# Shaping a minibinder against a DUF3499 family protein

A tyrosine on a helix stands out in this site on a DUF3499 family protein from Actinomycetota. Around it lie strand edges, a cysteine-bearing loop and a patch of prolines beside a tryptophan. All structures here are generated by a model, and effects on binding are predicted by rating those interfaces, not measured.

Target: MAPNCYRCGKTASAWMAIDYQNRRVWLWDINITAPHEVLSALCRHHADHLAPPIKWTLFDRRNVTEMFQSDKESGAA

Starting binder: HKNKQRLRIRRNLKPLKGPALYQRMPFNLGDEEVEVEFAFGREEMEKEMKKIVSEVISIIESSKISKKQKKETIENLREGAEWGLSI

The two are predicted to dock like this:
Amino acid sequence: MAPNCYRCGKTASAWMAIDYQNRRVWLWDINITAPHEVLSALCRHHADHLAPPIKWTLFDRRNVTEMFQSDKESGAA
Amino acid sequence: HKNKQRLRIRRNLKPLKGPALYQRMPFNLGDEEVEVEFAFGREEMEKEMKKIVSEVISIIESSKISKKQKKETIENLREGAEWGLSI
Repeated sequence: MAPNCYRCGKTASAWMAIDYQNRRVWLWDINITAPHEVLSALCRHHADHLAPPIKWTLFDRRNVTEMFQSDKESGAA
Repeated sequence: HKNKQRLRIRRNLKPLKGPALYQRMPFNLGDEEVEVEFAFGREEMEKEMKKIVSEVISIIESSKISKKQKKETIENLREGAEWGLSI
């Protein structure tokens, strides 16, 4: 089930998570198994233009996982 | 070192239609693990985020981590929440 982009309401293509304690922002493709309840969603445009604050780190994991993704890792929180 | 305690705070987890921010705020506060989970539509999120941030700050300040870690975690929380509202 594809949610709507938080910014614009178009169909999302990415999941976003904010790690407030450690100053990290994560992106994954919408079609992967979300590792748990990563449920903030963005369309491709807004995911591509995501700009976290200075000193925060963006981990963009879209289009990276097809070769060695394991189902065990996708189930862990 | 004690058993890890886990506290979940859930707010307004309704079926969502249209643009909505769904957030999960995990915090590791030493021997405690706190997870705040909420979902609000864009128009209500600014008001509700301020309430949630205030509640989480209180939890952080009551935790057993150092004073310096509390200050850093609170500042990160405020910055992240403000950014999340701006995207």

Substitutions always refer to the 87-residue binder. Each mutant is built on and compared with the baseline, the leading design so far.

## 1. p.Asn28Gln + p.Leu77Arg

The backbone of binder Asn28 hydrogen-bonds to target Gln21, while Leu77 rests against target Tyr20. What happens with glutamine and arginine in their places?

The mutant scores far below the baseline and has no reliable pose. A charge beside the aromatic ring may be costly, but either substitution could be responsible.

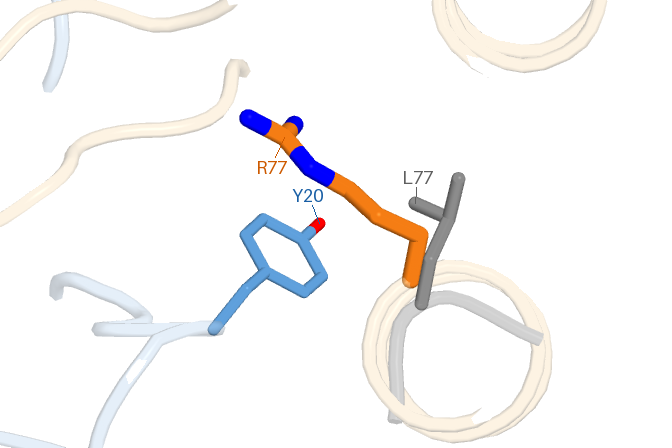
The p.Leu77Arg site near target Tyr20, with the old side chain gray, the new one orange and target residues blue. These views use one predicted model apiece and draw its polar contacts as dashes; the text counts only contacts that most of the models share.

## 2. p.Leu77Val

How does valine compare with Leu77, which meets target Tyr20 from the binder's second helix?

Predicted affinity is essentially unchanged, and the baseline stays. The shorter valine only grazes Tyr20, suggesting that close packing here is dispensable.

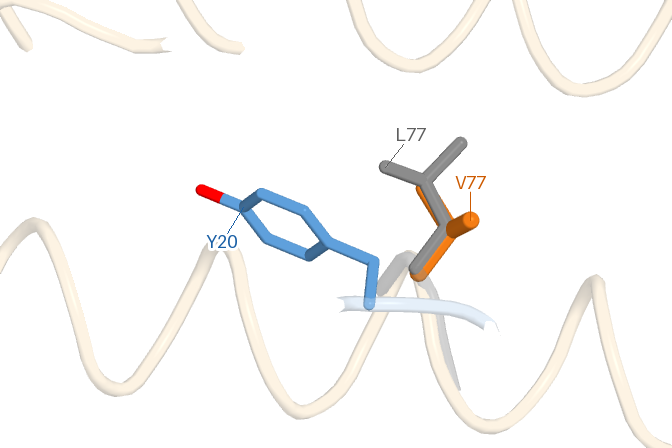
The p.Leu77Val substitution beside target Tyr20.

## 3. p.Pro19Gln + p.Tyr22Arg

Binder Pro19, in a loop, touches target Tyr6 and Gly9. Tyr22, on the second strand, lies against target Leu39 and bonds through its backbone to Ser40. What do glutamine and arginine do here?

The mutant is a better predicted binder and becomes the baseline. Gln19 keeps proline's contacts, adds target Cys8 and hydrogen-bonds to the Arg7 backbone. Arg22 pairs backbone to backbone with target Ser40, which binder Gln23 now also bonds to. The added hydrogen bonds plausibly help, though the credit cannot be divided.

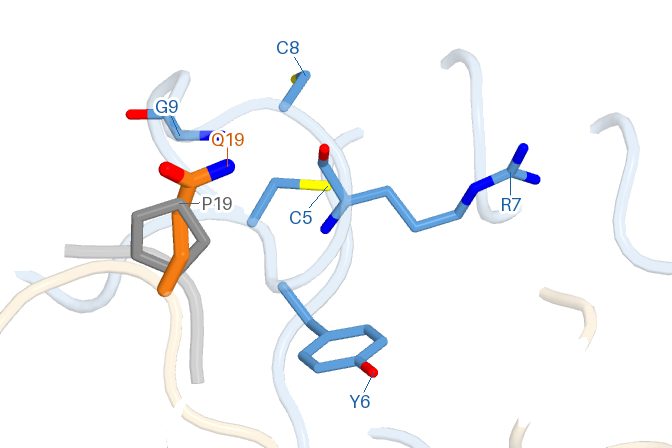
The p.Pro19Gln substitution against the target loop from Cys5 to Gly9.

## 4. p.Ala81Phe

Ala81, on the second helix, only brushes target Tyr20. What does phenylalanine change?

Predicted affinity decreases. The ring gets no more contact than alanine did, and binder Gln23 trades its hydrogen bond to Tyr20 for one to the target's Ile18 backbone. The bulk may disturb its neighbors.

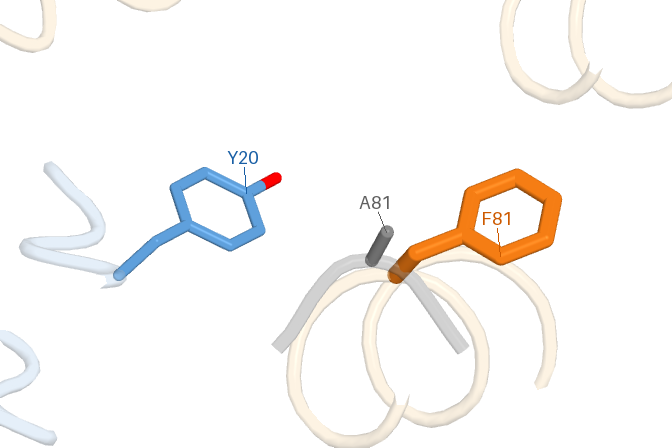
The p.Ala81Phe substitution near target Tyr20.

## 5. p.Ile87Tyr

The binder's last residue, Ile87, sits against target Met16 and Leu50. How does tyrosine fare?

This mutant scores above the baseline and replaces it. Tyr87 lies against target Arg7 and His46, hydrogen-bonding to the latter, and binder Gln19 gains a bond to the Tyr6 backbone. A ring with a polar tip likely suits this partly charged edge.

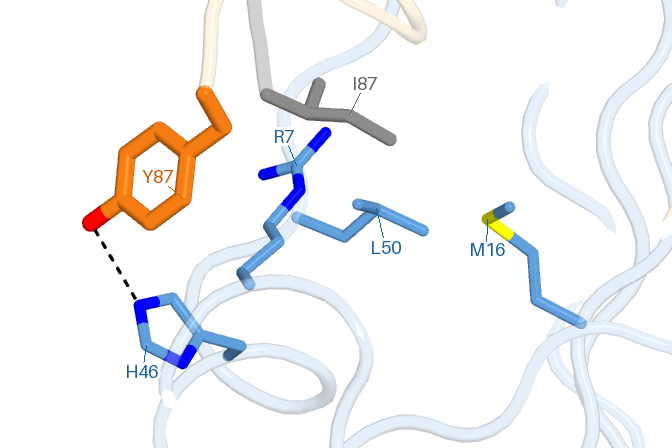
The p.Ile87Tyr substitution among target Arg7, Met16, His46 and Leu50.

## 6. p.Phe38Asn + p.Ala81Asn

Binder Phe38, on the third strand, skims target Val38, as Ala81 does Tyr20. What follows when both become asparagine?

The mutant is a much poorer predicted binder, with no dependable pose. Such light contacts do not explain this. Either residue might support the binder's own fold.

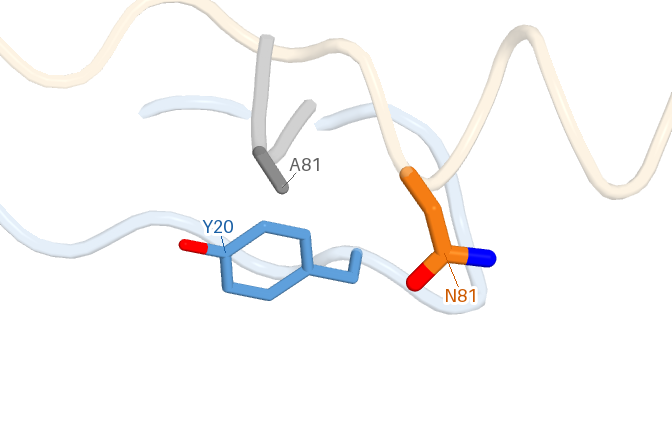
The p.Ala81Asn substitution, overlaid on the baseline pose near target Tyr20.

## 7. p.Gly80Trp

Helical Gly80 has only glancing contact with target Tyr20 and Trp56. What is the effect of tryptophan?

Predicted affinity decreases sharply. Trp80 touches target Met16, Ile18, Tyr20, Val25, Pro52, Pro53 and Trp56, yet binder Gln19 loses its Tyr6 bond and Arg22 leaves target Leu39. The large ring may wedge the partners out of their fit, so more contact need not help.

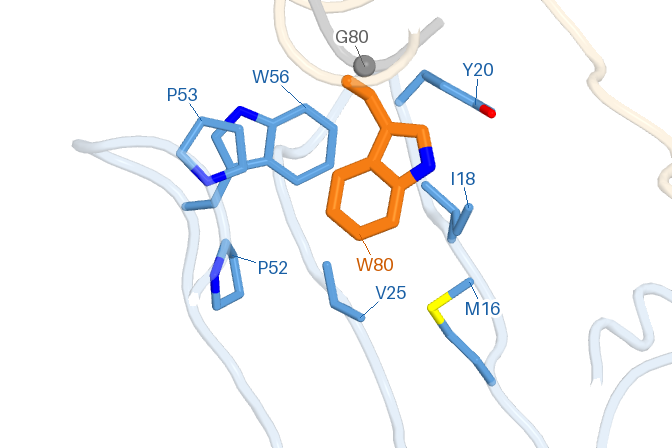
The p.Gly80Trp substitution among target residues including Ile18, Tyr20, Pro53 and Trp56.

## 8. p.Arg42Ser + p.Glu79Ser

Arg42, on the first helix, grazes target Tyr6 and Arg7. Glu79, on the second, contacts target Pro53 and Trp56 and hydrogen-bonds to the tryptophan. How do two serines compare?

They score below the baseline. Ser42 makes no lasting contact, and Ser79 hardly reaches either partner. The missing Trp56 bond is a plausible cause, though it is not tested alone.

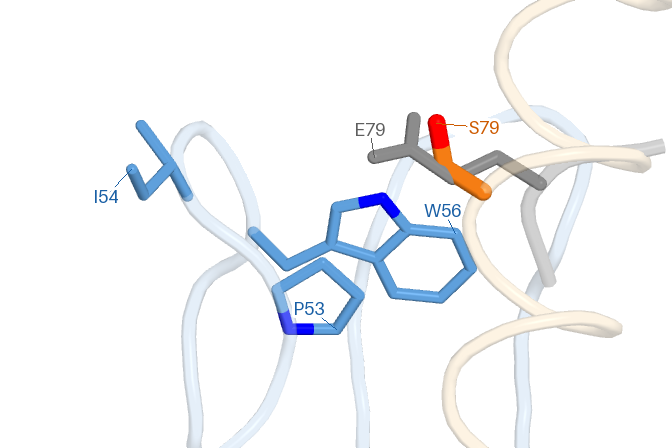
The p.Glu79Ser substitution near target Pro53, Ile54 and Trp56.

## 9. p.Asn28Leu

Asn28, on the second strand, bonds to target Gln21 through its backbone. Does side-chain identity matter?

Leucine gives a poorer predicted binder. The backbone bond survives, and only a contact between binder Leu13 and target Val38 disappears, so the cause is unclear. Asparagine may suit the local shape.

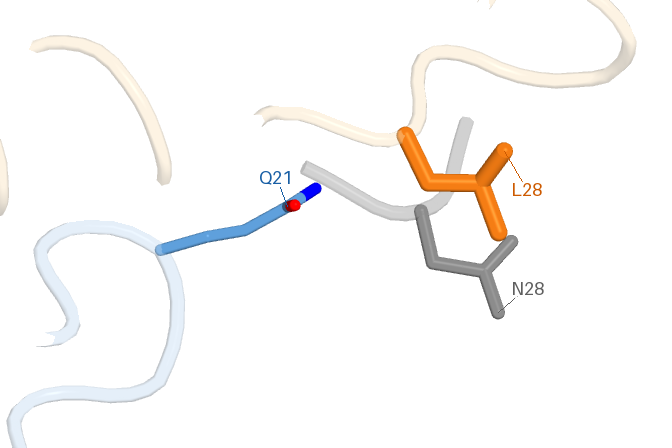
The p.Asn28Leu substitution beside target Gln21.

## 10. p.Gly84Leu

Gly84, on the second helix, makes a backbone hydrogen bond to target Tyr6. What does a leucine side chain do?

Predicted affinity increases, and the mutant becomes the baseline. Leu84 keeps the bond and nestles against target Tyr6 and Ile18, probably filling a hydrophobic gap. Binder Arg24 and Asn76 also gain bonds to the backbones of target Val38 and Tyr20, respectively.

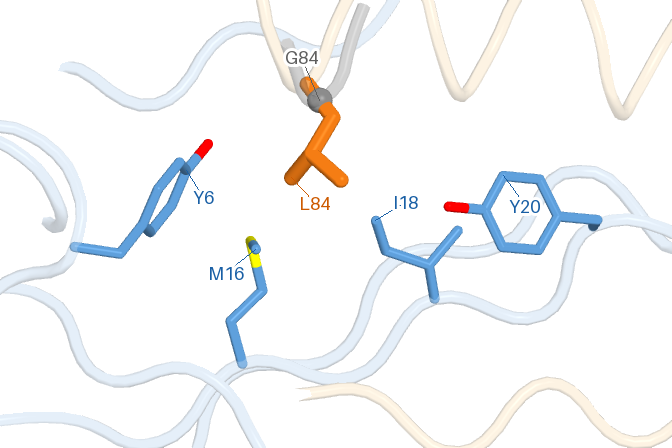
The p.Gly84Leu substitution among target Tyr6, Met16, Ile18 and Tyr20.

## 11. p.Met25Val

Met25 leans on target Tyr20 from the second strand. How does valine perform?

It scores about level with the baseline, which is retained. Val25 touches target Ile18 as well as Tyr20, but binder Leu84 stops packing against Tyr6 and Asn76 loses its Gln21 bond. Gains and losses may cancel.

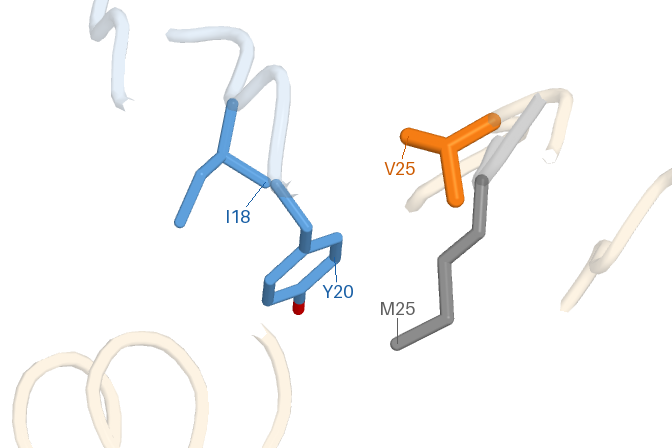
The p.Met25Val substitution beside target Ile18 and Tyr20.

## 12. p.Gln19Ala + p.Glu79Tyr

Binder Gln19 bonds to the backbones of target Tyr6 and Arg7 and touches Cys8 and Gly9. Glu79 meets target Pro53 and bonds to Trp56. What results from alanine and tyrosine?

The mutant is a poorer predicted binder. Ala19 touches only Tyr6, and Tyr79 only Pro53. Both positions lose their hydrogen bonds, and either loss could account for the decline.

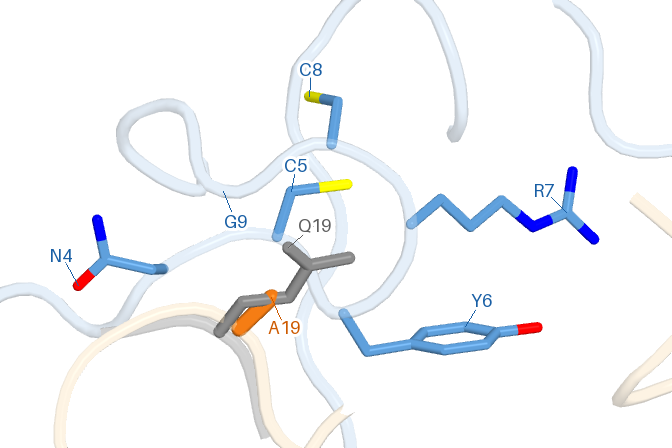
The p.Gln19Ala substitution against the target loop from Asn4 to Gly9.

## 13. p.Phe27Asn

Phe27, on the second strand, covers target Tyr20 and Gln21. What happens with asparagine?

The mutant scores far below the baseline, and its placement is uncertain. A small amide probably cannot replace the ring's broad nonpolar face, whether at the interface or within the binder.

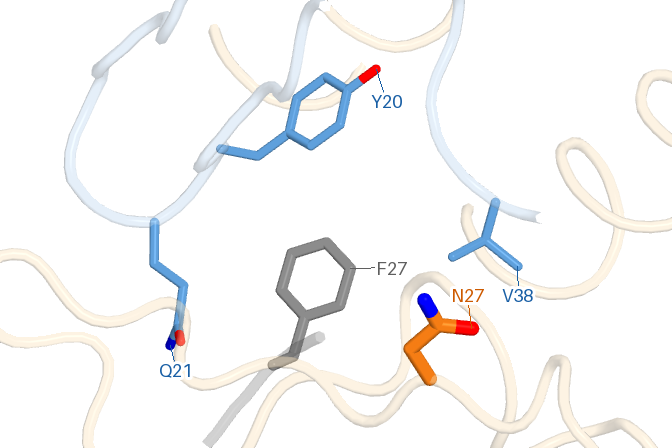
The p.Phe27Asn substitution, overlaid on the baseline pose near target Tyr20, Gln21 and Val38.

## 14. p.Asn76Ile

Helical Asn76 hydrogen-bonds to the backbones of target Tyr20 and Gln21 and touches target Arg23. How does isoleucine compare?

Predicted affinity decreases. Ile76 contacts all three plus Trp56, and binder Glu72 and Glu79 form salt bridges to target Arg23. Isoleucine's side chain cannot hydrogen-bond, however, and the new contacts apparently fail to compensate.

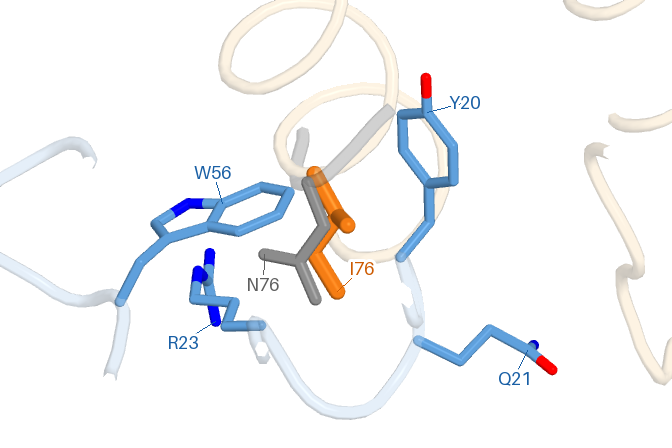
The p.Asn76Ile substitution among target Tyr20, Gln21, Arg23 and Trp56.

## 15. p.Leu29Ala

Leu29, on the second strand, lightly touches target Gln21. What does trimming it to alanine do?

The mutant scores below the baseline. Ala29 has no consistent target contact, binder Phe27 comes off Tyr20, and Arg24 loses its backbone pairing with target Val38. Leucine may help hold the strand in position.

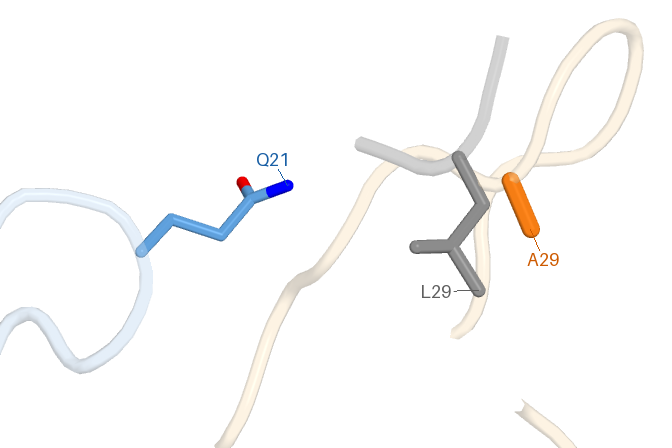
The p.Leu29Ala substitution near target Gln21.

## 16. p.Phe27Glu

How does glutamate fare in place of Phe27, against target Tyr20 and Gln21?

It gives a far poorer predicted binder, without a trustworthy pose. Like asparagine, it removes the ring, which suggests that this position needs nonpolar bulk.

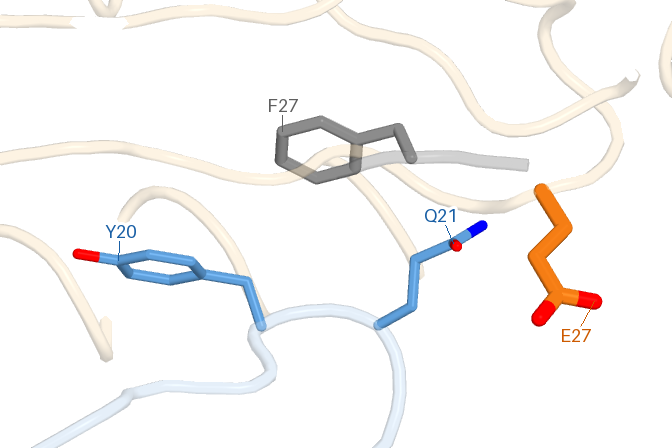
The p.Phe27Glu substitution, overlaid on the baseline pose near target Tyr20 and Gln21.

## 17. p.Glu37Arg

Binder Glu37, on the third strand, rests against target Val38. What does reversing its charge do?

Predicted affinity stays about the same, as does the baseline. Arg37 also meets Val38, probably through its carbon chain, leaving charge little role.

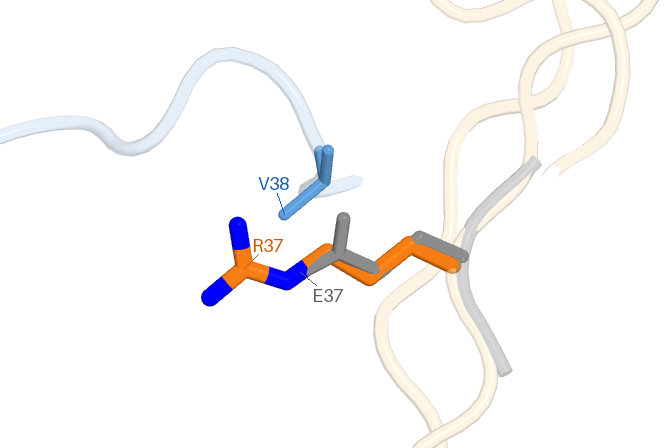
The p.Glu37Arg substitution beside target Val38.

## What the target wants

Mutant 10 is the overall best, carrying p.Pro19Gln + p.Tyr22Arg + p.Gly84Leu + p.Ile87Tyr. It is a far better predicted binder than the starting design, and its interface is modelled with confidence.

Final binder: HKNKQRLRIRRNLKPLKGQALRQRMPFNLGDEEVEVEFAFGREEMEKEMKKIVSEVISIIESSKISKKQKKETIENLREGAEWLLSY

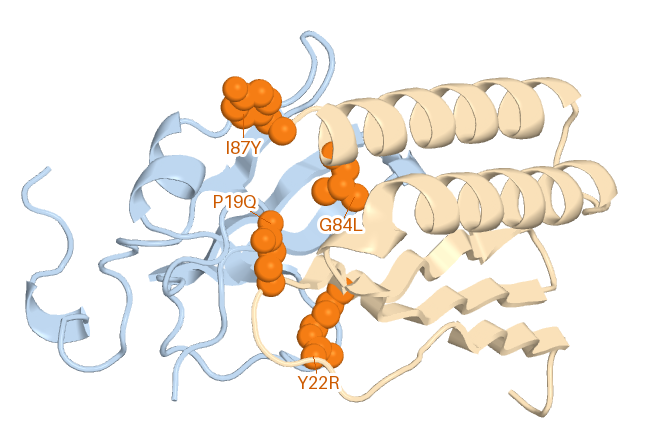
The final complex, with the target pale blue, the binder pale orange and side chains that differ from the start as orange spheres.

Around target Tyr20 and Gln21, the predictions favor a phenylalanine ring at binder position 27, supported by Asn28 and Leu29, and a hydrogen-bonding asparagine at 76. Positions 25 and 77 accept valine, and 37 accepts either charge.

Along the target's cysteine-bearing loop, they favor leucine at 84 against Tyr6, tyrosine at 87 against Arg7 and, less certainly, glutamine at 19 bonding to the backbone. Binder Arg22 and Arg24 pair with the backbones of target Ser40 and Val38. Binder Trp83, never varied, covers the hydrophobic patch from target Leu50 to Pro53, while Glu79 bonds to Trp56, a link absent from both poorer mutants that replace it.

The predictions argue against large rings at 80 and 81, polar replacements at 27, and trading hydrogen bonds to the target's backbone for nonpolar contact.